# Substitutions at a minibinder's interface with ferredoxin

Target, a bacterial ferredoxin: MDMVSPVEPWTYLLESTRFDRAHRVLKMPKVTFVTDKITVEVPVGAAIPDIVDQCGATLPFGCRMGSCGTCRCIIEEGLENLNSLTQEENALFENLTSVGATERLGCQLKIMGDVKIRS

Starting binder, 63 residues: QISLEEFVRFMRKNKKKLLRKSKKYRFYMIGFEMTEKNYLEKGYKRDFERFYEKYYKEIRRDL

Predicted complex (target, then binder):
């Protein structure tokens, strides 16, 4: 907890370090649906389909199983704050010729930190 | 812009063509069928309307 690095000053290991850890632990991820201008705070690990159903964002869902692509969306910010691409996403995107590097299937997404999604 | 009823007829009329065009349009057809099915069976009209709004112009332009 406290204290800088393995050196003895651990007791005053600065507020900034502890603040950052405590702040991160206490802070809920924010999901922004850019087109809808909706921002919500969600628990870590929340699934995008549940969030959309609760907040009324316009991202559409068809199969919800990664097999139809209806929920394709662009991650404008926070791509690293999402789960890794699922096998379902890899399979669907391999069959498409112009998938952007920041495209995901909304039905496959779990939130680990702040993210902005455009659909 | 067309009505959802006209959109259904458009997609059904062009189903065979879309299934042969490319894998992208095959996925669009699956998305259409799933959102229409969810609307008809479960009343989820919103996803069907949003599918139309998101994809119709692209599909029509590329046919």
């Amino acid at each position: 907890m406290d204290m800088v690095s393995p050196v003895e000053p651990w007791t005053y290991l600065l507020e900034s370090t502890r603040f950052d850890r405590a702040h991160r632990v206490l802070k809920m991820p924010k999901v922004t649906f850019v087109t809808d201008k909706i921002t919500v705070e969600v628990p870590v690990g929340a699934a995008i389909p549940d969030i959309v159903d609760q907040c009324g964002a316009t991202l559409p869902f068809g199969c919800r199983m990664g097999s139809c692509g209806t929920c394709r969306c662009i991650i404008e910010e926070g791509l690293e704050n999402l789960n890794s691409l699922t096998q379902e996403e890899n399979a669907l995107f391999e069959n498409l010729t112009s998938v952007g590097a920041t495209e995901r299937l909304g039905c496959q997404l779990k939130i680990m930190g702040d993210v902005k999604i455009r659909s | 812009q067309i009505s959802l009823e006209e959109f259904v007829r458009f997609m059904r009329k062009n189903k065979k063509k879309l299934l042969r065009k490319s894998k992208k349009y095959r996925f669009y057809m699956i998305g259409f069928e799933m959102t229409e099915k969810n609307y008809l069976e479960k009343g989820y009209k919103r996803d069907f309307e949003r599918f139309y709004e998101k994809y119709y112009k692209e599909i029509r332009r590329d046919l």

The site consists mainly of target loops spanning Pro60 to Thr70, with a neighboring patch formed by Leu92, Asn95 and Leu96. The starting binder's helix 2 lies across that patch and target Gly62, Cys63 and Cys68, while its helix 3 meets target Pro60, Phe61, Arg64 and Thr70.

All structures and changes in binding here are predictions, not measurements. Each mutant is built on the incumbent, the best binder so far, and compared with it.

## Helix 3, its preceding loop and the center of helix 2

The first mutant combines Phe27Met and Asp47Tyr. Binder Phe27, on helix 2, rests against target Cys68, Leu92, Asn95 and Leu96. Binder Asp47, on helix 3, touches target Phe61, hydrogen-bonds to its backbone and forms a salt bridge with target Arg64. On a quick computational pass, the pair seems to hurt binding. No reliable bound structure emerges, and neither substitution can be blamed alone.

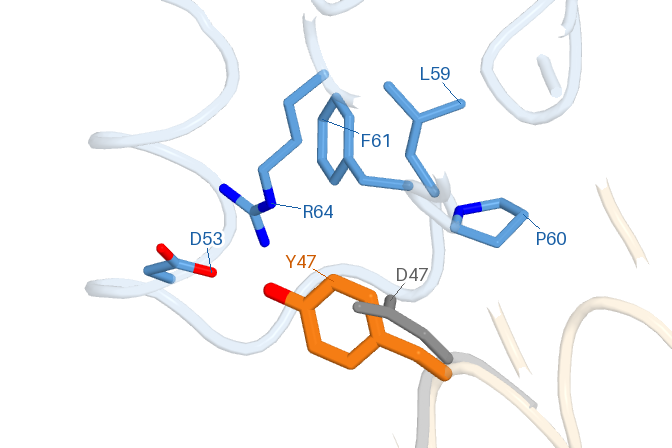
Asp47Tyr overlaid on the earlier pose, with the old side chain gray, the new one orange and target residues, including Phe61 and Arg64, blue. In every panel, a dashed line is a polar contact in that particular model; the text goes by what most predictions agree on, which may be fewer bonds.

Tyr44Arg changes a binder loop residue with no steady target contact. This mutant is predicted to bind more avidly than the incumbent and replaces it. The new arginine sits near target Arg64, where like charges would ordinarily repel, so the contacts do not explain the gain.

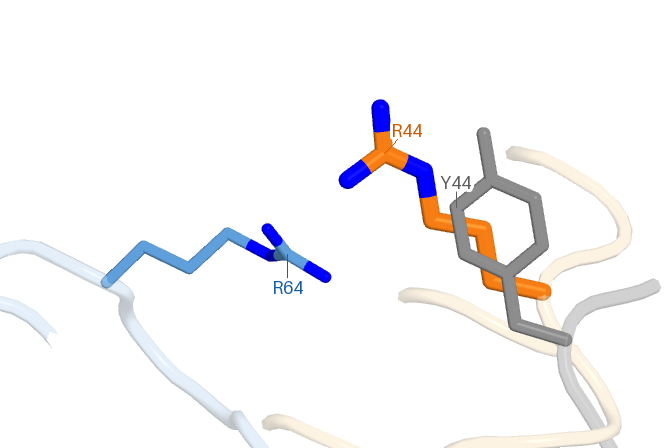
Tyr44Arg beside target Arg64.

Phe51Leu replaces a helix 3 ring that lies against target Thr70. The computed outcome is a less stable complex. Leucine's placement is uncertain, but it may lack the ring's reach and broad packing face.

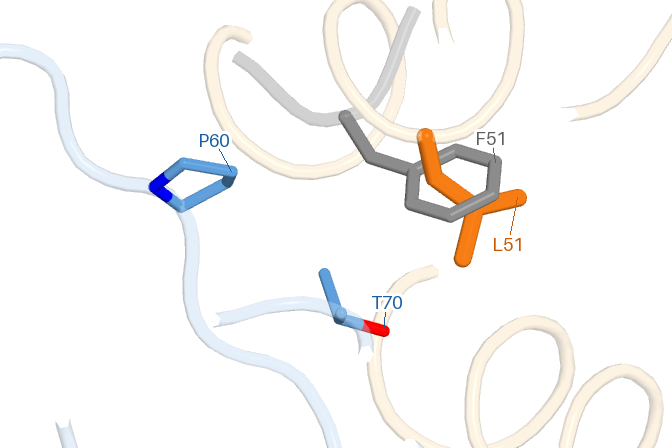
Phe51Leu with target Pro60 and Thr70.

Arg50Thr shortens a helix 3 residue that hydrogen-bonds to the backbone of target Ala57 and touches Thr58 and Pro60. A quick pass predicts that it hurts binding. Threonine keeps only target Pro60, and although binder Arg46 picks up target Thr58, binder Asp47 loses its salt bridge. The long arginine probably helps hold this stretch in position.

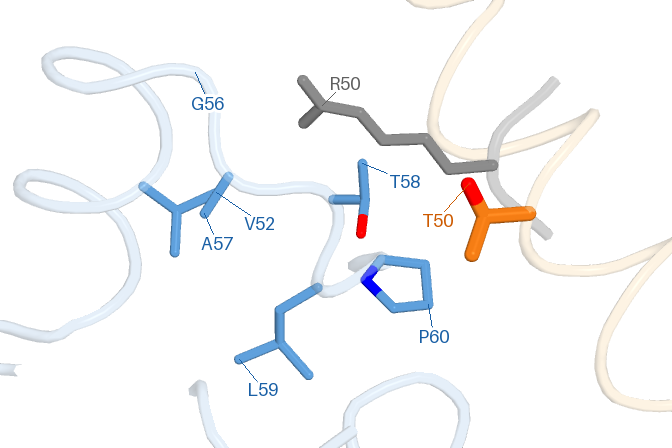
Arg50Thr with target Ala57, Thr58 and Pro60.

Phe51Arg puts a charge in place of the ring against target Thr70. The mutant is expected to bind far less avidly than the incumbent. It has no dependable pose, but together with the leucine result it suggests that this position prefers a nonpolar aromatic side chain.

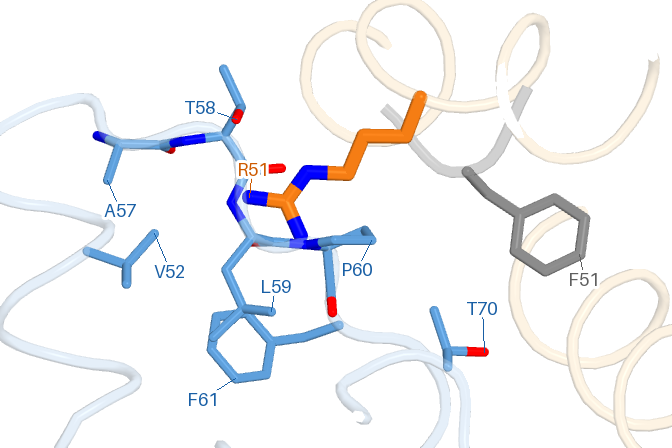
Phe51Arg overlaid on the earlier pose, with target Pro60, Phe61 and Thr70.

## Helix 2 against target Cys68 and Asn95

Gly31Ser adds a side chain where helix 2 just grazes target Cys68 and Thr70. The predicted outcome is a destabilized complex. The bound arrangement is unresolved; possibly the helix passes too close to the target loop to accommodate even serine.

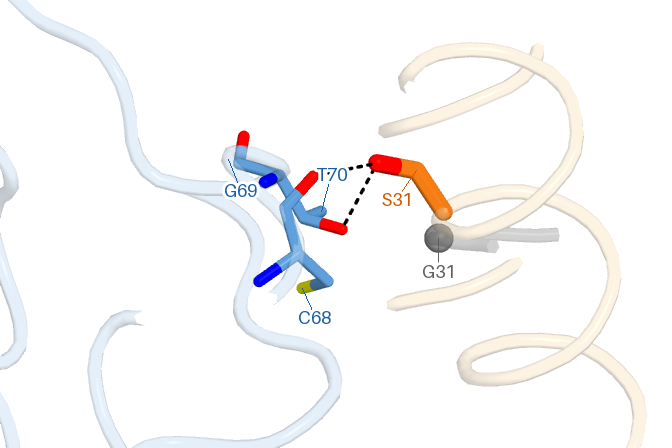
Gly31Ser with target Cys68, Gly69 and Thr70.

Lys23Pro removes a helix 2 lysine that touches and hydrogen-bonds to target Asn95. On a quick pass, the prediction seems binding-neutral, and the incumbent stays. Proline keeps the packing without the hydrogen bond, suggesting that this bond contributes little.

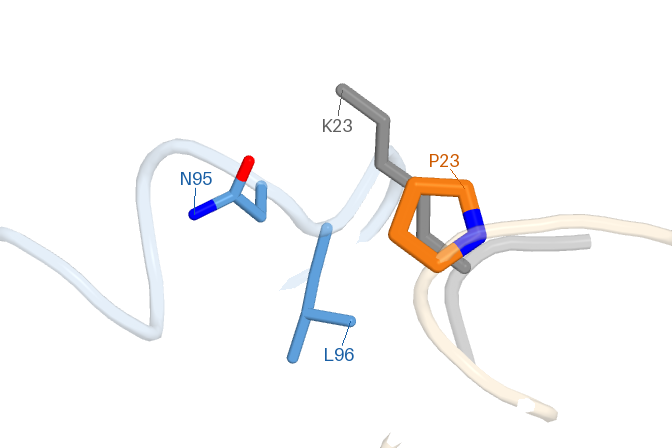
Lys23Pro with target Asn95 and Leu96.

Ile30Val trims a helix 2 side chain resting on target Cys68. The mutant is expected to bind about as the incumbent does and is not carried forward. Valine maintains the contact, so isoleucine's extra carbon appears dispensable.

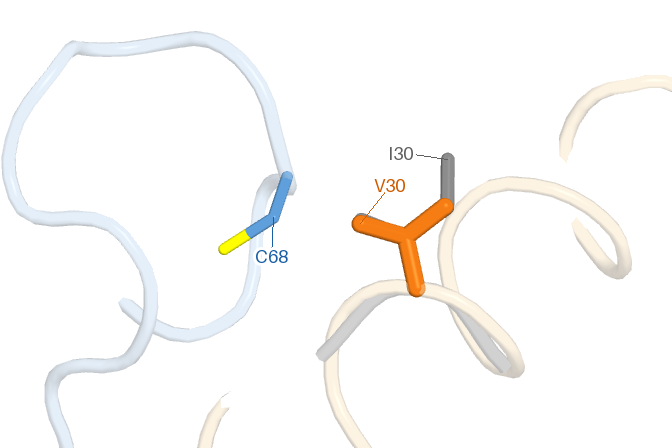
Ile30Val beside target Cys68.

## Helix 3 along target Pro60 to Arg64

Asp47Ala and Arg50His come together, altering the binder's links to target Phe61 and Arg64 and to target Ala57, Thr58 and Pro60, respectively. In the model, the pair destabilizes the complex. Alanine only brushes target Thr58 through Pro60. Histidine hydrogen-bonds to target Thr58 and Ser119 and touches Pro60, which binder Phe51 now also reaches. Meanwhile, binder Met34 loses target Cys63, binder Asn38 loses its bond to target Gly62, and binder Arg44 leaves target Arg64. The new bonds apparently fail to repay the losses, though the two substitutions' effects cannot be separated.

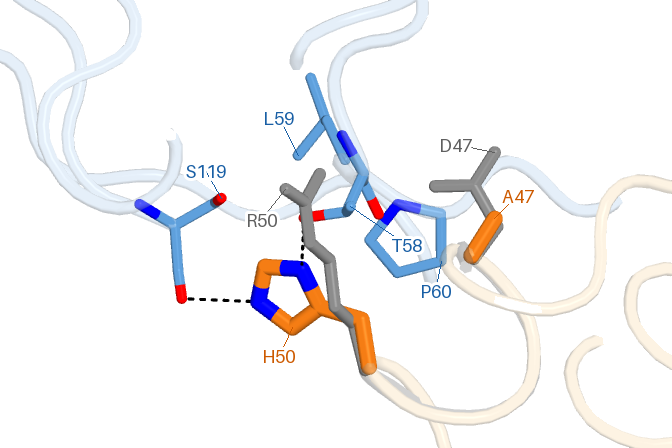
Asp47Ala and Arg50His with target Thr58, Pro60 and Ser119, the old binder overlaid on the new pose.

Asp47Glu keeps the charge facing target Arg64 but lengthens the side chain beside target Phe61. A quick pass points to weaker predicted binding. No trustworthy pose results, but charge alone seems insufficient: the extra methylene may misplace the carboxylate.

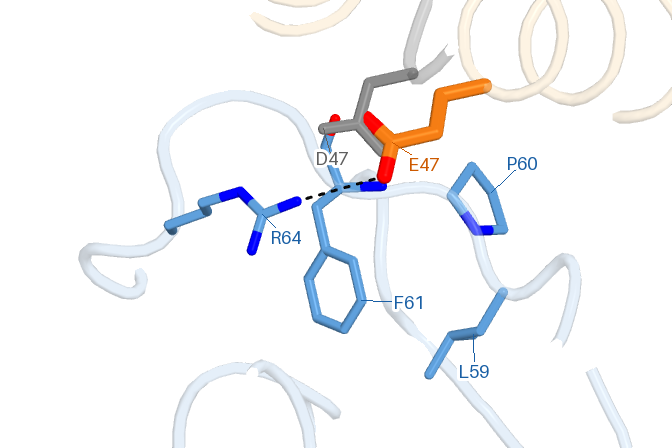
Asp47Glu with target Pro60, Phe61 and Arg64.

Asp47Thr puts a short, neutral, branched residue at the same contact with target Phe61 and Arg64. This mutant is predicted to bind far less avidly than the incumbent. Its contacts cannot be assigned, but threonine cannot form a salt bridge, which plausibly contributes.

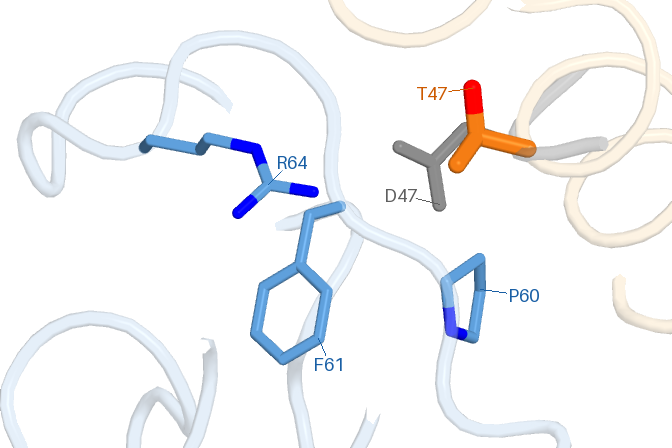
Asp47Thr overlaid on the earlier pose, with target Pro60, Phe61 and Arg64.

## The target's Leu92 patch and Phe61 loop

Phe27Trp enlarges the ring lying among target Cys68, Leu92, Asn95 and Leu96. The computed outcome is a greatly destabilized complex. The binder finds no convincing placement, perhaps because the fused rings are too bulky for this patch.

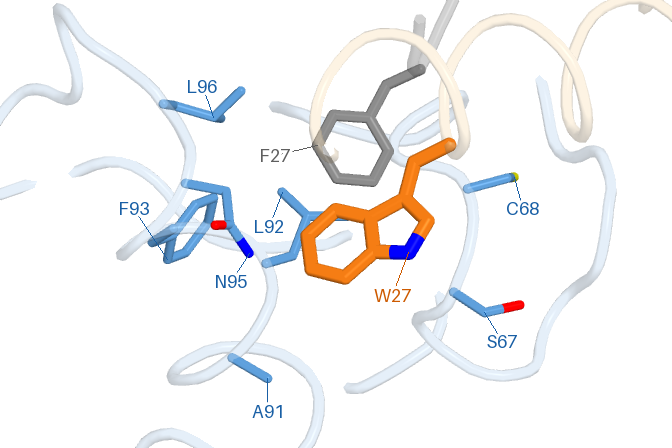
Phe27Trp with target Cys68, Leu92, Asn95 and Leu96.

Phe27Tyr adds a hydroxyl to that same ring, beside target Asn95. On a quick computational pass it seems to help binding, and the mutant becomes the incumbent. Tyrosine preserves phenylalanine's packing and adds a hydrogen bond to target Asn95. The likely benefit is a polar contact gained with little change in shape.

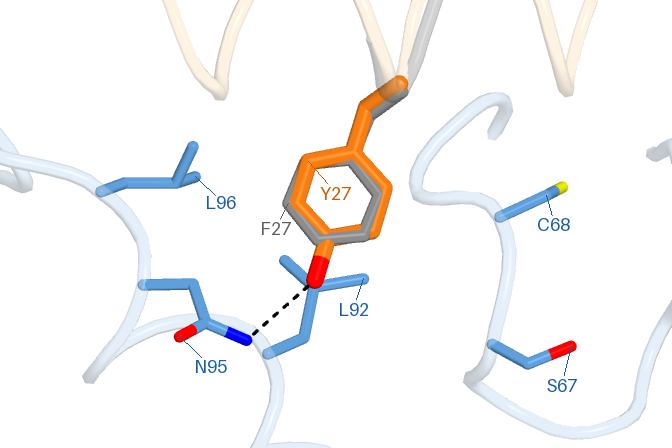
Phe27Tyr with target Cys68, Leu92, Asn95 and Leu96.

Asp47Trp exchanges the small acid at target Phe61 and Arg64 for a large aromatic group. The mutant is expected to bind much less avidly than the incumbent. Its pose is uncertain, but as with glutamate and threonine, the result fits a need for both short reach and negative charge.

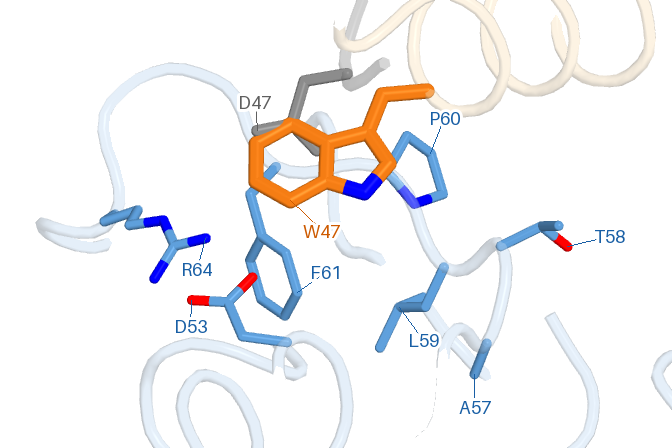
Asp47Trp with target Pro60, Phe61 and Arg64.

Lys24Arg and Tyr27Asp change helix 2 together. Binder Lys24 only skims target Leu96, while binder Tyr27 covers the leucine patch and bonds to target Asn95. The predicted outcome is severe destabilization, with no reliable structure. Replacing a ring with a charge beside leucines is a plausible cause, although the arginine's share is unknown.

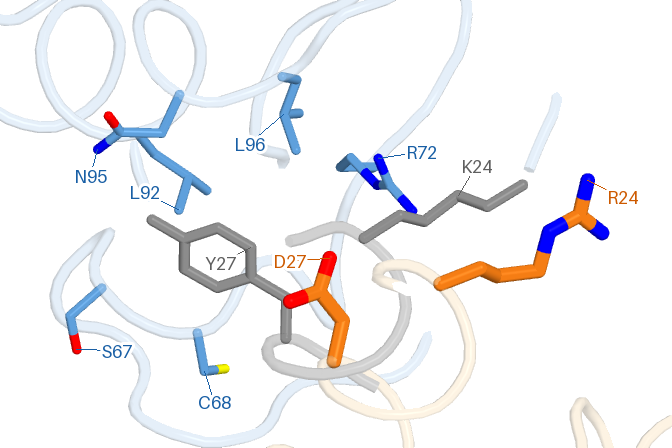
Lys24Arg and Tyr27Asp with target Cys68, Leu92, Asn95 and Leu96.

## Both helices around target Gly62 to Arg72

Tyr27Met is paired with Met34Leu, replacing the ring on the target's leucine patch and a helix 2 methionine touching target Gly62 and Cys63. A quick pass predicts that this hurts binding. Binder Met27 reaches target Cys68, Gly69, Arg72, Leu92 and Leu96 but loses Asn95. Binder Leu34 keeps its predecessor's partners and adds target Cys68. These wider contacts may not compensate for a rigid, hydrogen-bonding ring, but neither substitution is tested alone.

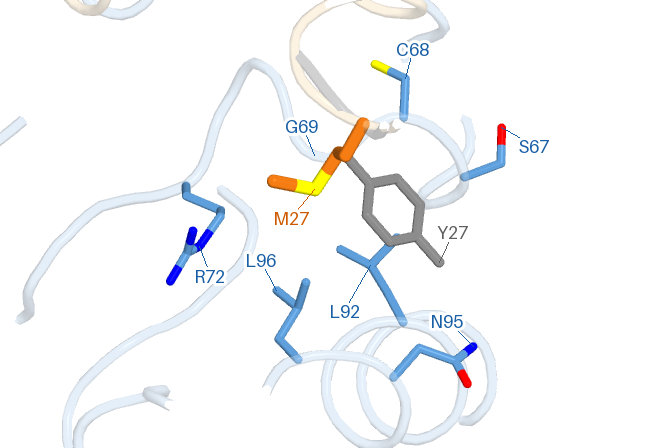
Tyr27Met with target Cys68, Gly69, Arg72, Leu92, Asn95 and Leu96.

Tyr28His and Asp47Glu alter a helix 2 residue in glancing contact with target Arg72 and the aspartate at target Phe61 and Arg64. The mutant is predicted to bind far less avidly than the incumbent, and its geometry is unresolved. Glutamate was already unfavorable alone; histidine may add to the cost, though the incumbent has changed since that comparison.

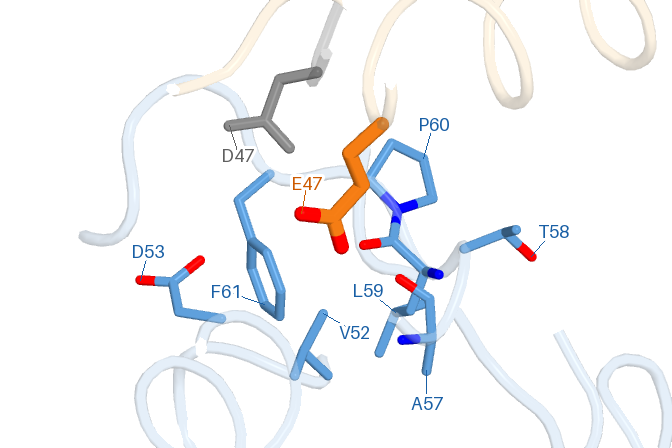
Asp47Glu overlaid on the earlier pose, with target Leu59, Pro60 and Phe61.

Met34Glu introduces an acid where helix 2 meets target Gly62 and Cys63. The computed outcome is a more stable complex, making this the incumbent. Glutamate touches the same residues with no new hydrogen bond or salt bridge, so the contacts leave the improvement unexplained.

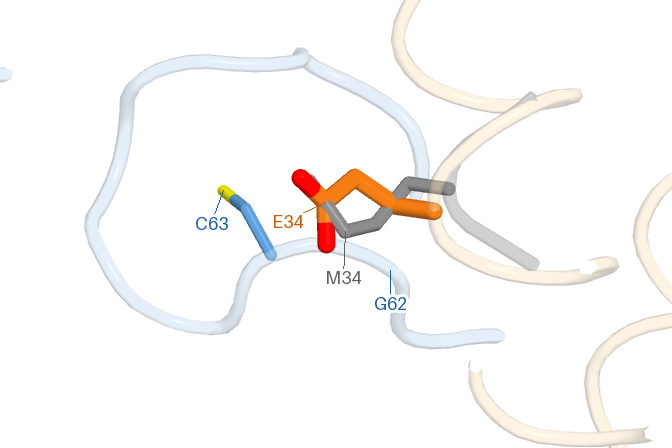
Met34Glu with target Gly62 and Cys63.

Thr35Ser and Tyr55Arg involve both helices. Binder Thr35, on helix 2, lightly brushes target Phe61, Gly62 and Thr70. Binder Tyr55, on helix 3, hydrogen-bonds to the backbone of target Gly69 and Thr70 and rests on the latter. A quick pass predicts a large gain in binding, and both are kept. Serine now bonds to the backbone of target Cys63, and arginine to that of target Cys68.

The pose also shifts. Binder Tyr27 gains target Ala91, binder Tyr28 meets target Cys68, and binder Ile30 meets target Met65. Binder Lys23 and Tyr27 lose their hydrogen bonds to target Asn95, and Tyr27 no longer lies against target Cys68. The new backbone bonds may seat the binder better on the loop, but neither substitution can take sole credit.

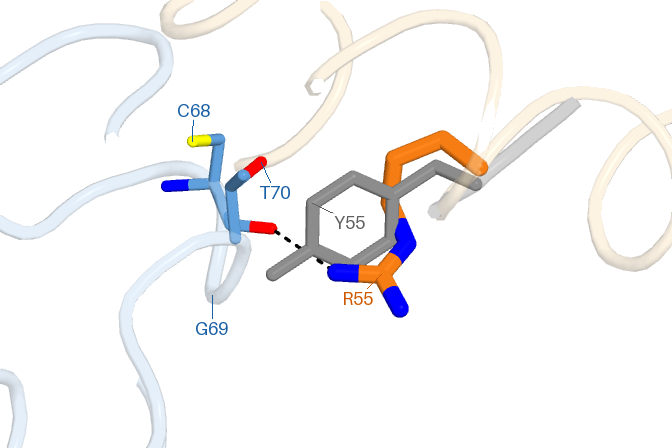
Tyr55Arg with target Cys68, Gly69 and Thr70, the old binder overlaid on the new pose.

## The whole interface

The best design carries Phe27Tyr, Met34Glu, Thr35Ser, Tyr44Arg and Tyr55Arg. It is predicted to bind far better than the starting binder, with a confidently modelled interface.

Final sequence: QISLEEFVRFMRKNKKKLLRKSKKYRYYMIGFEESEKNYLEKGRKRDFERFYEKRYKEIRRDL

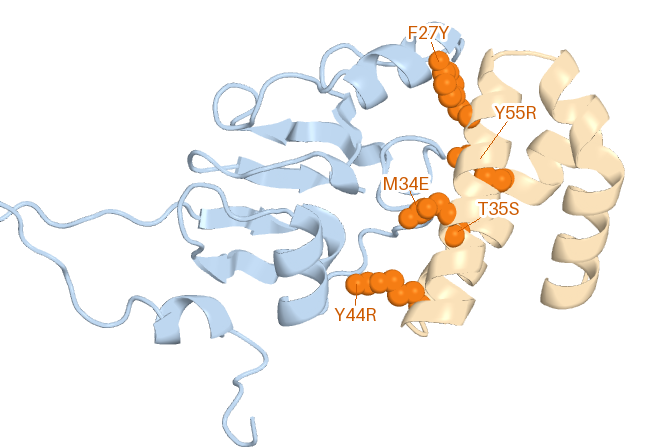
The final complex, with the target pale blue, the binder pale orange and side chains that differ from the start as orange spheres.

For this target, the predictions favor a single aromatic ring at binder position 27, preferably tyrosine, against target Ala91 and Leu92. They favor aspartate at binder position 47, paired with target Arg64, a long arginine at 50 against target Pro60, and phenylalanine at 51, which ends up on target Cys68. Binder Arg44 is also preferred, and in the final complex it forms a salt bridge with target Asp53.

Along the target's cysteine-bearing loop, the predictions favor close approach and hydrogen bonds involving backbone. Binder Gly31 bonds through its own backbone to target Ser67, binder Glu34 lies against target Cys63 and Met65, and binder Ser35 and Arg55, supported only as a pair, engage the loop's backbone. Binder positions 23 and 30 tolerate proline and valine, respectively, at least before the pose shifts. The changes to avoid are enlarging binder Gly31, shortening Arg50, replacing Asp47 even with glutamate, removing the ring at 51, and placing tryptophan or, less certainly, a nonaromatic residue at 27.